The target was a bacterial DUF2958 domain-containing protein, with this sequence: MKLMTKELEKRFAEVGDQSQSSNPLIIAKFFAPSHSATWYATELDVENSICFGYVTGLAFDEWGTFSITELESLQLPFGLHVERDRFFKEIRFKELIKEQDIDLEHY

The starting design was a 63-residue minibinder: RPPARRVVEPLPRDDGDGRRRVRVITKLQDANGDWVPVSRNIRDLASFLEVVEENEELLRYLQ

The predicted pose of the binder on its target:
């Protein structure tokens, strides 16, 4: 599945470099339907198709980079693949973390 | 559930304070049994080892 769109590329470019922000804007969300892994992207290197962002669901949550091309290549069981959350609304990182903390308290 | 794996690669020593850094590559196993990288980060080696020691689940991920 194609994870990046021209609209997203434009939005990443409008927001630009967020490396100096302690509370960057999360612009896109990708997820693995058969796994708990989720990729929250804050920046895009469009020439190399590499995002910087926050990755959750892989034993611990951490900032890092991930290749859109590599994610698109991942073949999950039953013909599933990594998907872009088309209903995702941009959210600041600290706001996202507050929502996840509230969800954990209910479980 | 598809297992996850982390591979730790040493990086060249930084001339600044001499601290060793590592690249941690996280991989998921796909339906064909191949390990596909899904994230990368650079961490200070000492700080990374502290996280590993405190997180028993992460120890299972390291080969």
């Amino acid at each position: 599945m194609k994870l990046m769109t021209k609209e997203l590329e434009k939005r990443f470019a409008e927001v630009g470099d967020q490396s100096q922000s302690s509370n960057p804007l999360i612009i896109a969300k990708f997820f693995a339907p058969s796994h708990s892994a989720t990729w929250y992207a804050t920046e895009l290197d469009v020439e190399n198709s590499i995002c910087f962002g926050y990755v959750t669901g892989l034993a611990f949550d951490e900032w890092g980079t991930f290749s859109i091309t590599e994610l698109e290549s991942l073949q999950l069981p039953f013909g599933l693949h990594v998907e872009r959350d088309r209903f995702f609304k941009e959210i600041r990182f600290k706001e996202l973390i507050k929502e996840q903390d509230i969800d954990l308290e209910h479980y | 559930r598809p297992p996850a794996r982390r591979v730790v690669e040493p990086l060249p020593r930084d001339d600044g304070d001499g601290r060793r850094r590592v690249r941690v590559i996280t991989k998921l196993q796909d339906a064909n049994g191949d390990w596909v990288p899904v994230s990368r980060n650079i961490r200070d080696l000492a700080s990374f080892l502290e996280v590993v020691e405190e997180n028993e689940e992460l120890l299972r991920y390291l080969q």

Let's begin with the site. The target offered a hydrophobic surface made of W39, V55, L58, L71 and L74, with A59 and F60 on a loop beside it. It also presented a strand running from E62 through F66, the acidic E70 on a helix, and loops carrying H35 and Q75 to P77.

The binder set L28, V36 and V38 against the hydrophobic surface. Its third strand made a backbone hydrogen bond from R40 to target T65, and its arginines formed salt bridges, R6 and R43 with target E62, and R40 with target E70. All the structures and binding effects here came from model predictions, and experiments might show something different. Each step added mutations to the best design so far, which I'll call the baseline.

The first step combined D30->E, A31->M and P37->L, and the predicted effect was strongly negative. Binder D30 and A31 had both engaged target Q75, while P37 had rested on target E70. The variant could not be placed reliably on the target, so there were no new contacts to explain the loss.

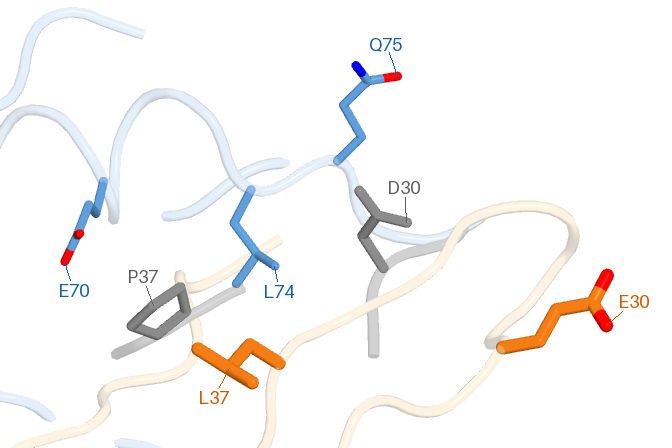
P37->L and D30->E overlaid on the baseline pose near target E70, L74 and Q75, with old side chains gray, new ones orange and target residues blue. Dashes in these pictures mark polar contacts in a single prediction; the description keeps to bonds found in a majority of the models.

With T26->R, V38->F and Y61->I, computed binding went far down. Binder V38 had sat against target W39 and L71, T26 against target L58, and Y61 against target A59. No trustworthy complex emerged. A bulky ring or a new charge may have fitted the hydrophobic surface poorly, though neither was tested alone.

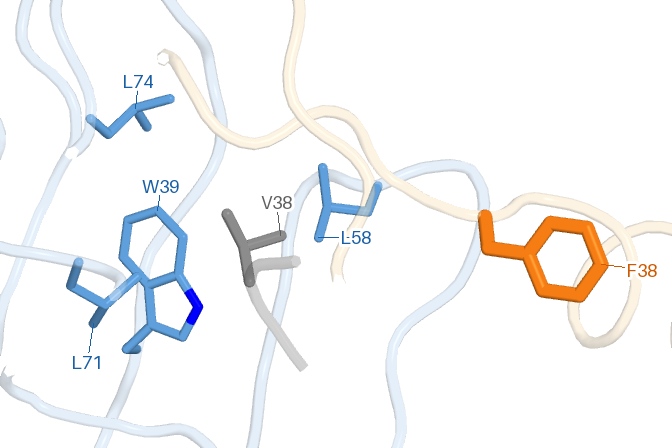
V38->F overlaid on the baseline pose among target W39, L58, L71 and L74.

Next, P2->A, L28->V and D30->I were predicted to destabilize the complex severely. The original residues had touched the target at H35, at L58 and L74, and at Q75, respectively. The new arrangement was uncertain, but valine may have been too short to span the target's leucines.

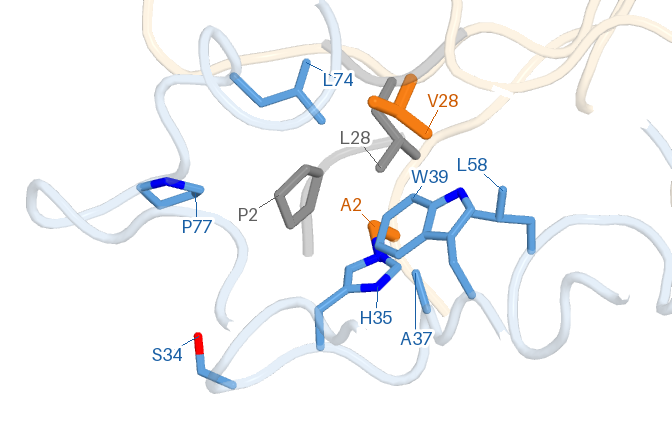
L28->V and P2->A with target H35, W39, L58 and L74.

For S39->V, R40->E and N41->R, all on the binder's third strand, the predicted effect was negative. V39 kept serine's contact with target V55 and also reached E62 and G64. However, E40 gave up the salt bridge to target E70, and R41 lost asparagine's hydrogen bond to target E62, merely grazing W63. Binder L28 also came away from target L74. Together, the losses apparently outweighed the added packing.

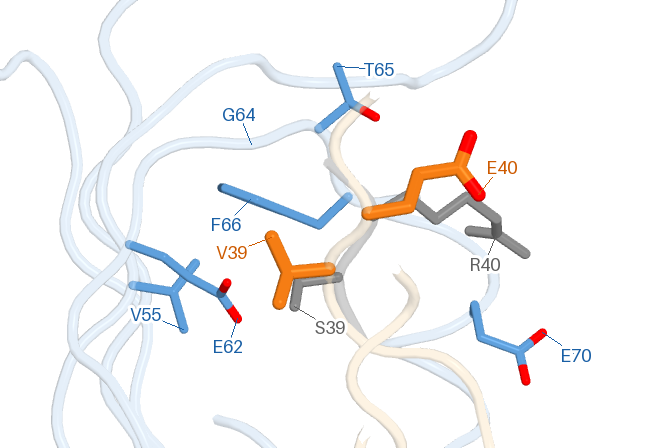
S39->V and R40->E with target V55, E62, G64, T65 and E70.

R1->K with S39->A left computed binding about level, and the starting design remained the baseline. Lysine only brushed target S34 and H35, as arginine had, and alanine met target V55 just as serine did. The serine hydroxyl therefore seemed to contribute little in this design.

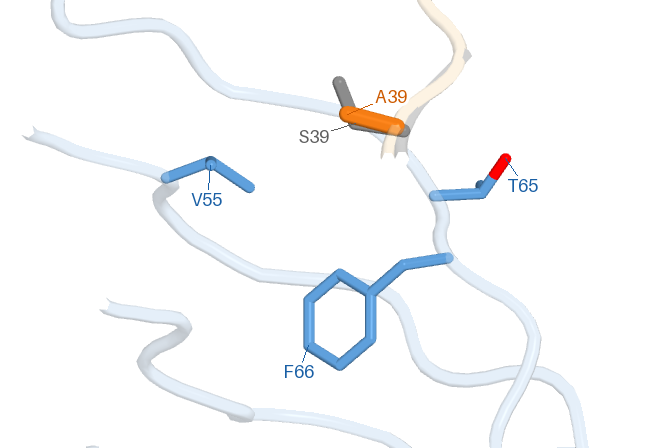
S39->A beside target V55, T65 and F66.

Then came L28->G, S39->N and R43->Y, and computed binding dropped sharply. Glycine removed the side chain that had lain on target L58 and L74, asparagine put a larger polar group where serine had met target V55, and tyrosine lacked the charge for a salt bridge to target E62. Any of these could have mattered, and the binder's position was too uncertain to tell.

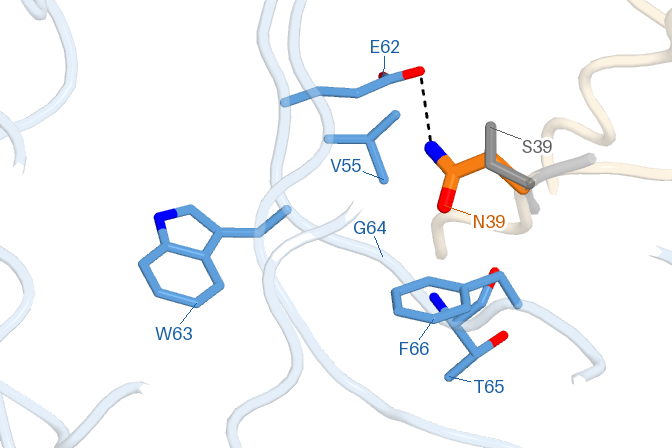
S39->N near target V55 and the strand from E62 to F66.

A4->L and A31->V were predicted to stabilize the complex. On the binder's first strand, A4 had made no lasting contact, whereas leucine reached target L58. In a binder loop, V31 kept the backbone hydrogen bond to target Q75 and added packing against Q75, L76 and P77. The extra nonpolar contact plausibly more than repaid a lost hydrogen bond between binder N32 and target Q75. Both mutations entered the baseline.

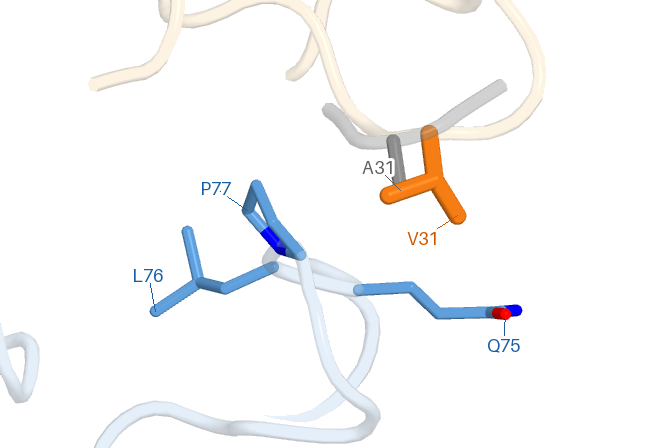
A31->V beside target Q75, L76 and P77.

On that baseline, the binder mutations R40->W, R43->Q and L58->F had a large negative predicted effect. They removed the arginines paired with target E70 and E62, and enlarged a helix residue that had leaned on target F60. Without a dependable structure, lost charge pairing could not be separated from added bulk.

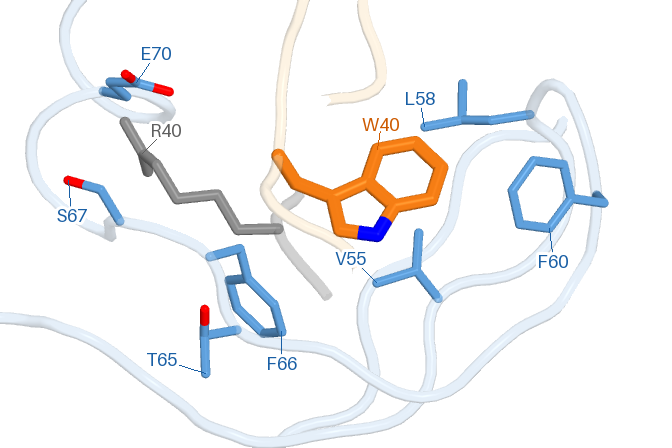
R40->W with target T65, F66, S67 and E70.

The next step made L4->A, L28->Y and R40->E, and computed binding fell steeply. Y28 kept leucine's partners, target L58 and L74, while adding L76 and a hydrogen bond to H35. Meanwhile, binder A4 no longer reached target L58, and E40 lost the salt bridge to target E70. Those losses, or a cost of accommodating tyrosine, may have been responsible. Notice that richer contacts at one position did not guarantee a better design.

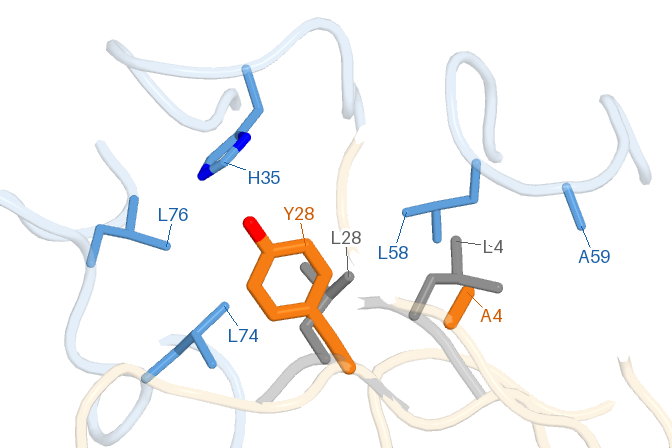
L28->Y and L4->A with target H35, L58, A59, L74 and L76.

T26->F, V36->M and P37->L were predicted to destabilize the complex greatly. Binder T26 had touched target L58, V36 had met target E70 and L74, and P37 had also lain against E70. Every replacement was larger, so crowding was a possible cause, but the model gave no reliable geometry to check.

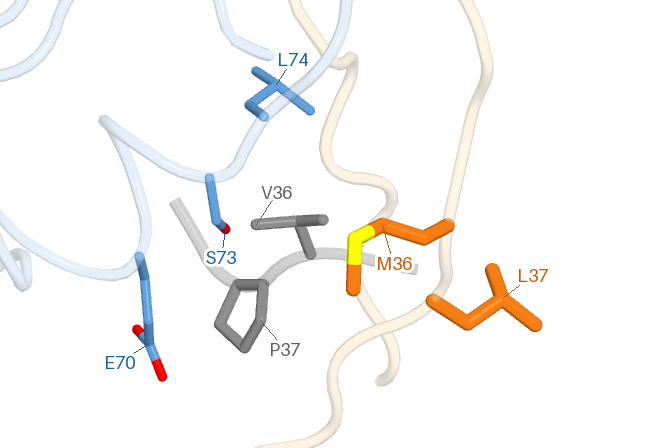
P37->L and V36->M overlaid on the baseline pose by target E70, S73 and L74.

With R1->M, L4->K and R6->I, computed binding went up. Methionine settled against target H35, which arginine had hardly reached. K4 exchanged packing on target L58 for a hydrogen bond to its backbone. I6 lay against target A59, giving up arginine's contact with F60 and salbridge-forming charge near E62.

Elsewhere, binder V24 gained target F60, V38 gained target L58, and S39 formed a hydrogen bond to target E62, while R43 lost its salt bridge and Y61 left target A59. The salt bridges to E62 thus appeared replaceable, perhaps because exposed charge pairs compete with water. All three mutations were carried forward.

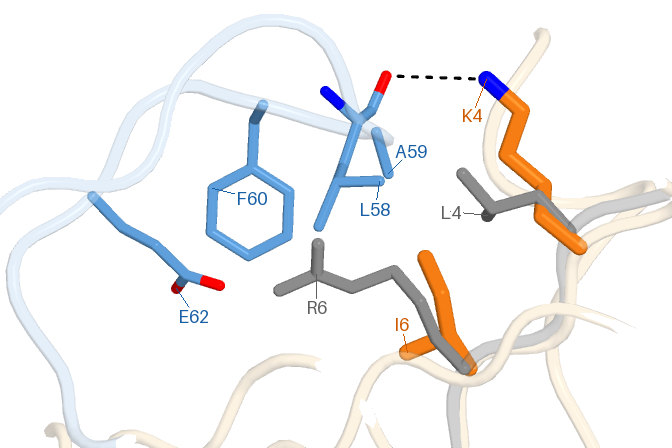
R6->I and L4->K with target L58, A59, F60 and E62.

M1->L, L28->E and D30->I followed, with a strongly negative predicted effect. Binder M1 had contacted target H35, and D30 had contacted target L74 and Q75. No convincing placement was found. One suspect was E28, since burying a carboxylate against target L58 and L74 would be costly.

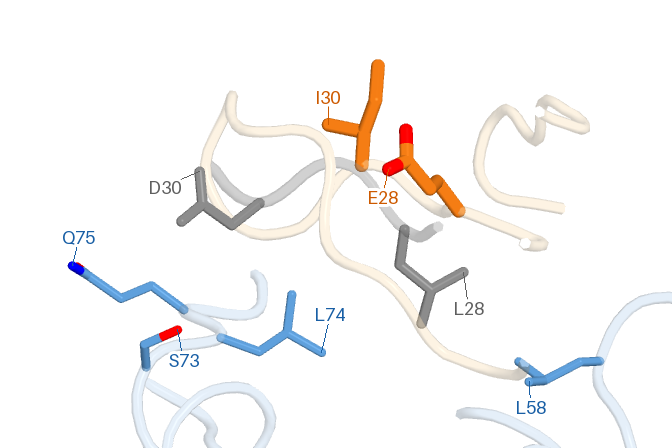
D30->I and L28->E overlaid on the baseline pose near target L58, L74 and Q75.

When the binder took L28->M, R40->H and L58->M, computed binding went down. M28 held on to target L58 and L74 and added W39. H40 kept the backbone bond to target T65 but lost the salt bridge to E70, and binder M58 retained target F60 while losing A59. With contacts both gained and lost, no single cause stood out.

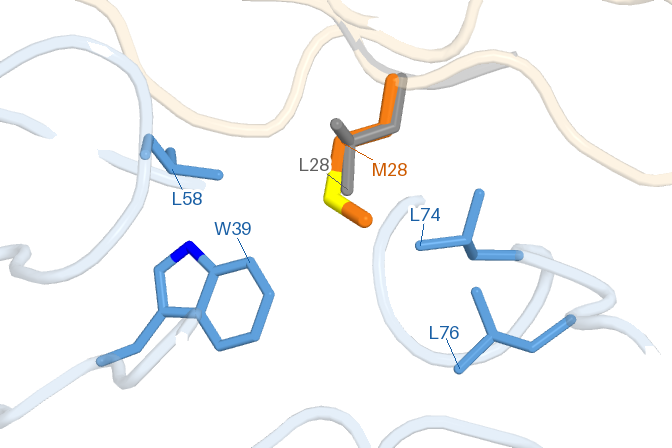
L28->M among target W39, L58, L74 and L76.

The pair V36->I and N41->E was predicted to destabilize the complex badly. Isoleucine added bulk where valine had fitted against target E70 and L74. Binder N41 had hydrogen-bonded to target E62, so glutamate there may have set two negative charges against each other. That remained an inference, because the binding mode was unresolved.

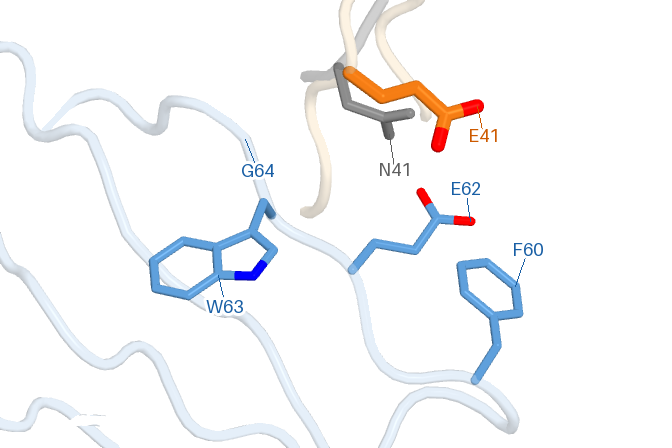
N41->E near target F60, E62, W63 and G64.

For M1->F, V24->M and N32->Y, the predicted effect was negative. Binder F1 still met target H35, M24 still met target F60, and Y32 made fuller contact with target Q75 than asparagine had. The one visible loss was between binder F48 and target F60, so the contacts explained this result poorly.

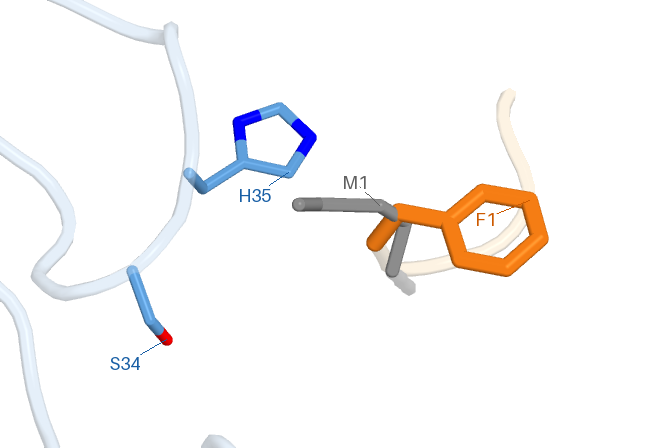
M1->F beside target S34 and H35.

D30->G, S39->V and R40->E were predicted to stabilize the complex, and they joined the baseline. Glycine largely withdrew from target L74 and Q75. V39 traded serine's hydrogen bond to target E62 for packing across V55, E62 and G64, and E40 kept the backbone bond to target T65 without the salt bridge to E70. Binder N32 now rested on target Q75 and N41 bonded to the backbone of target W63, although some packing on target L58 and F60 was lost.

Remember that S39->V and R40->E had appeared earlier alongside N41->R, when computed binding fell. Keeping N41 may have made the difference, but G30 and the intervening mutations could also have done so.

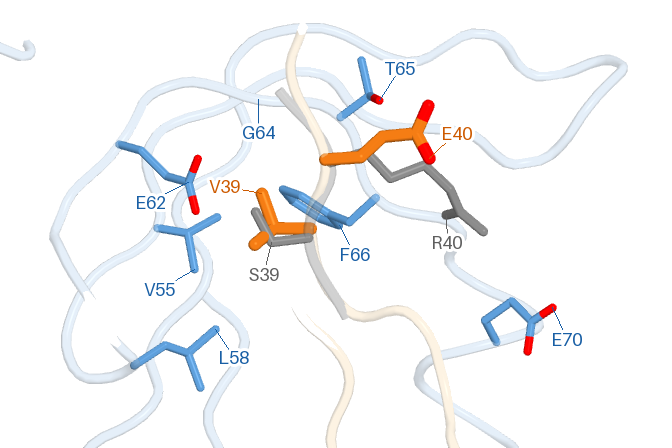
S39->V and R40->E with target V55, E62, G64, T65 and E70.

After N32->I, F48->R and V51->I, computed binding went down a long way. Binder N32 had touched target Q75, while F48 and V51, on the first helix, had both lain against target F60. The variant had no well-defined position, but a charged arginine was plausibly a poor substitute in that nonpolar contact.

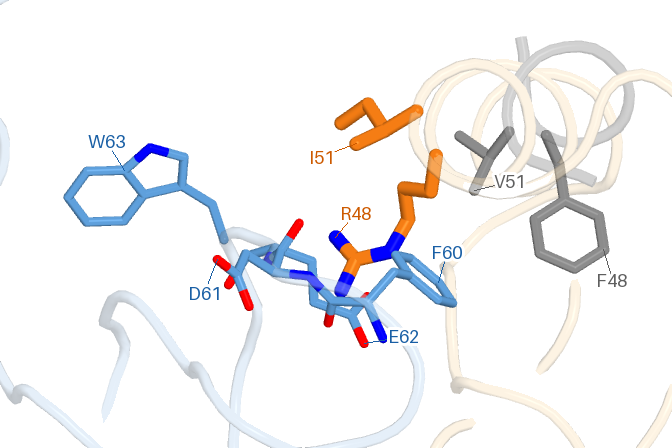
F48->R and V51->I overlaid on the baseline pose near target F60, D61, E62 and W63.

The predicted effect of K4->L, G30->A and N41->K was roughly neutral, so the baseline stood. Leucine kept the contact that lysine by then made with target A59 and added L58, and alanine reached target Q75. K41 retained the bond to the backbone of target W63 but lost the one to E62. Binder R43 regained its salt bridge to target E62, while F48 left target F60. The gains and losses seemed to cancel.

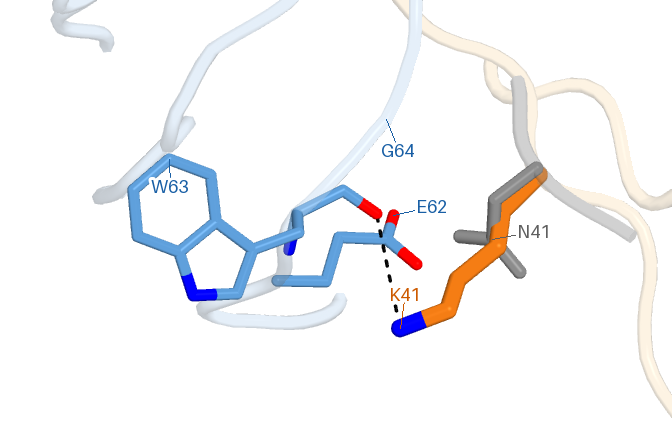
N41->K with target E62, W63 and G64.

P37->Y, E40->K and F48->I were predicted to destabilize the complex heavily. The old residues had supplied packing on target E70, the backbone bond to T65 and packing on F60, respectively. No credible structure showed what replaced these contacts, and restoring a positive charge at binder position 40 did not rescue the combination.

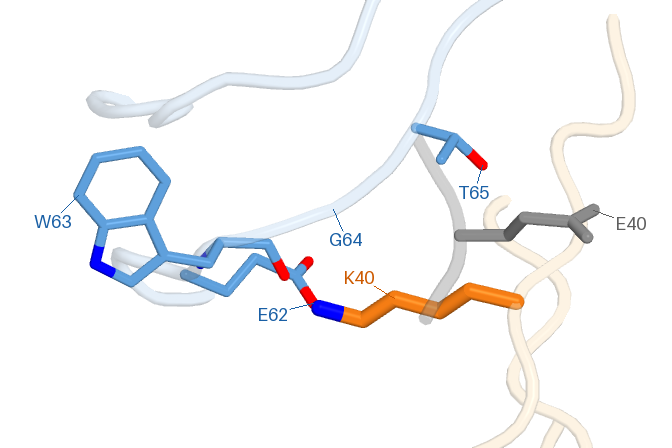
E40->K overlaid on the baseline pose by target E62, W63, G64 and T65.

The best design therefore carried R1->M, A4->K, R6->I, D30->G, A31->V, S39->V and R40->E. Its computed binding was far above that of the start, and its interface was predicted with confidence. This was its sequence: MPPKRIVVEPLPRDDGDGRRRVRVITKLQGVNGDWVPVVENIRDLASFLEVVEENEELLRYLQ

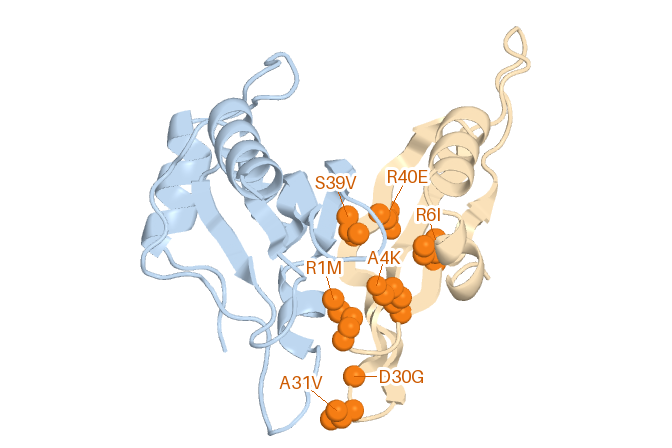
The whole final complex, with the target pale blue, the binder pale orange and side chains that differ from the start as orange spheres.

So what did this target want from a binder? The predictions favored moderately sized hydrophobic residues at the center, with binder L28, V36 and V38 covering target W39, L58, L71 and L74, and P37 resting on target E70. Along the third strand, they favored a compact valine at binder position 39, a backbone bond from position 40 to target T65, and a hydrogen bond donor such as asparagine at 41, facing target E62 and W63.

Around the edges, they favored nonpolar packing: binder M1 and P2 on target H35, I6 on target A59, V31 on the target's Q75 to P77 loop, and binder F48, V51 and L58 around target F60. Binder position 4 accepted leucine or lysine, and the best design kept none of the original salt bridges.

The predictions disfavored combinations that shrank, enlarged or charged binder L28, added bulk at positions 36 to 38, put an acid at 41, or replaced F48. Because the mutations always came in groups, those warnings applied most firmly to the combinations tried, and only tentatively to any one residue.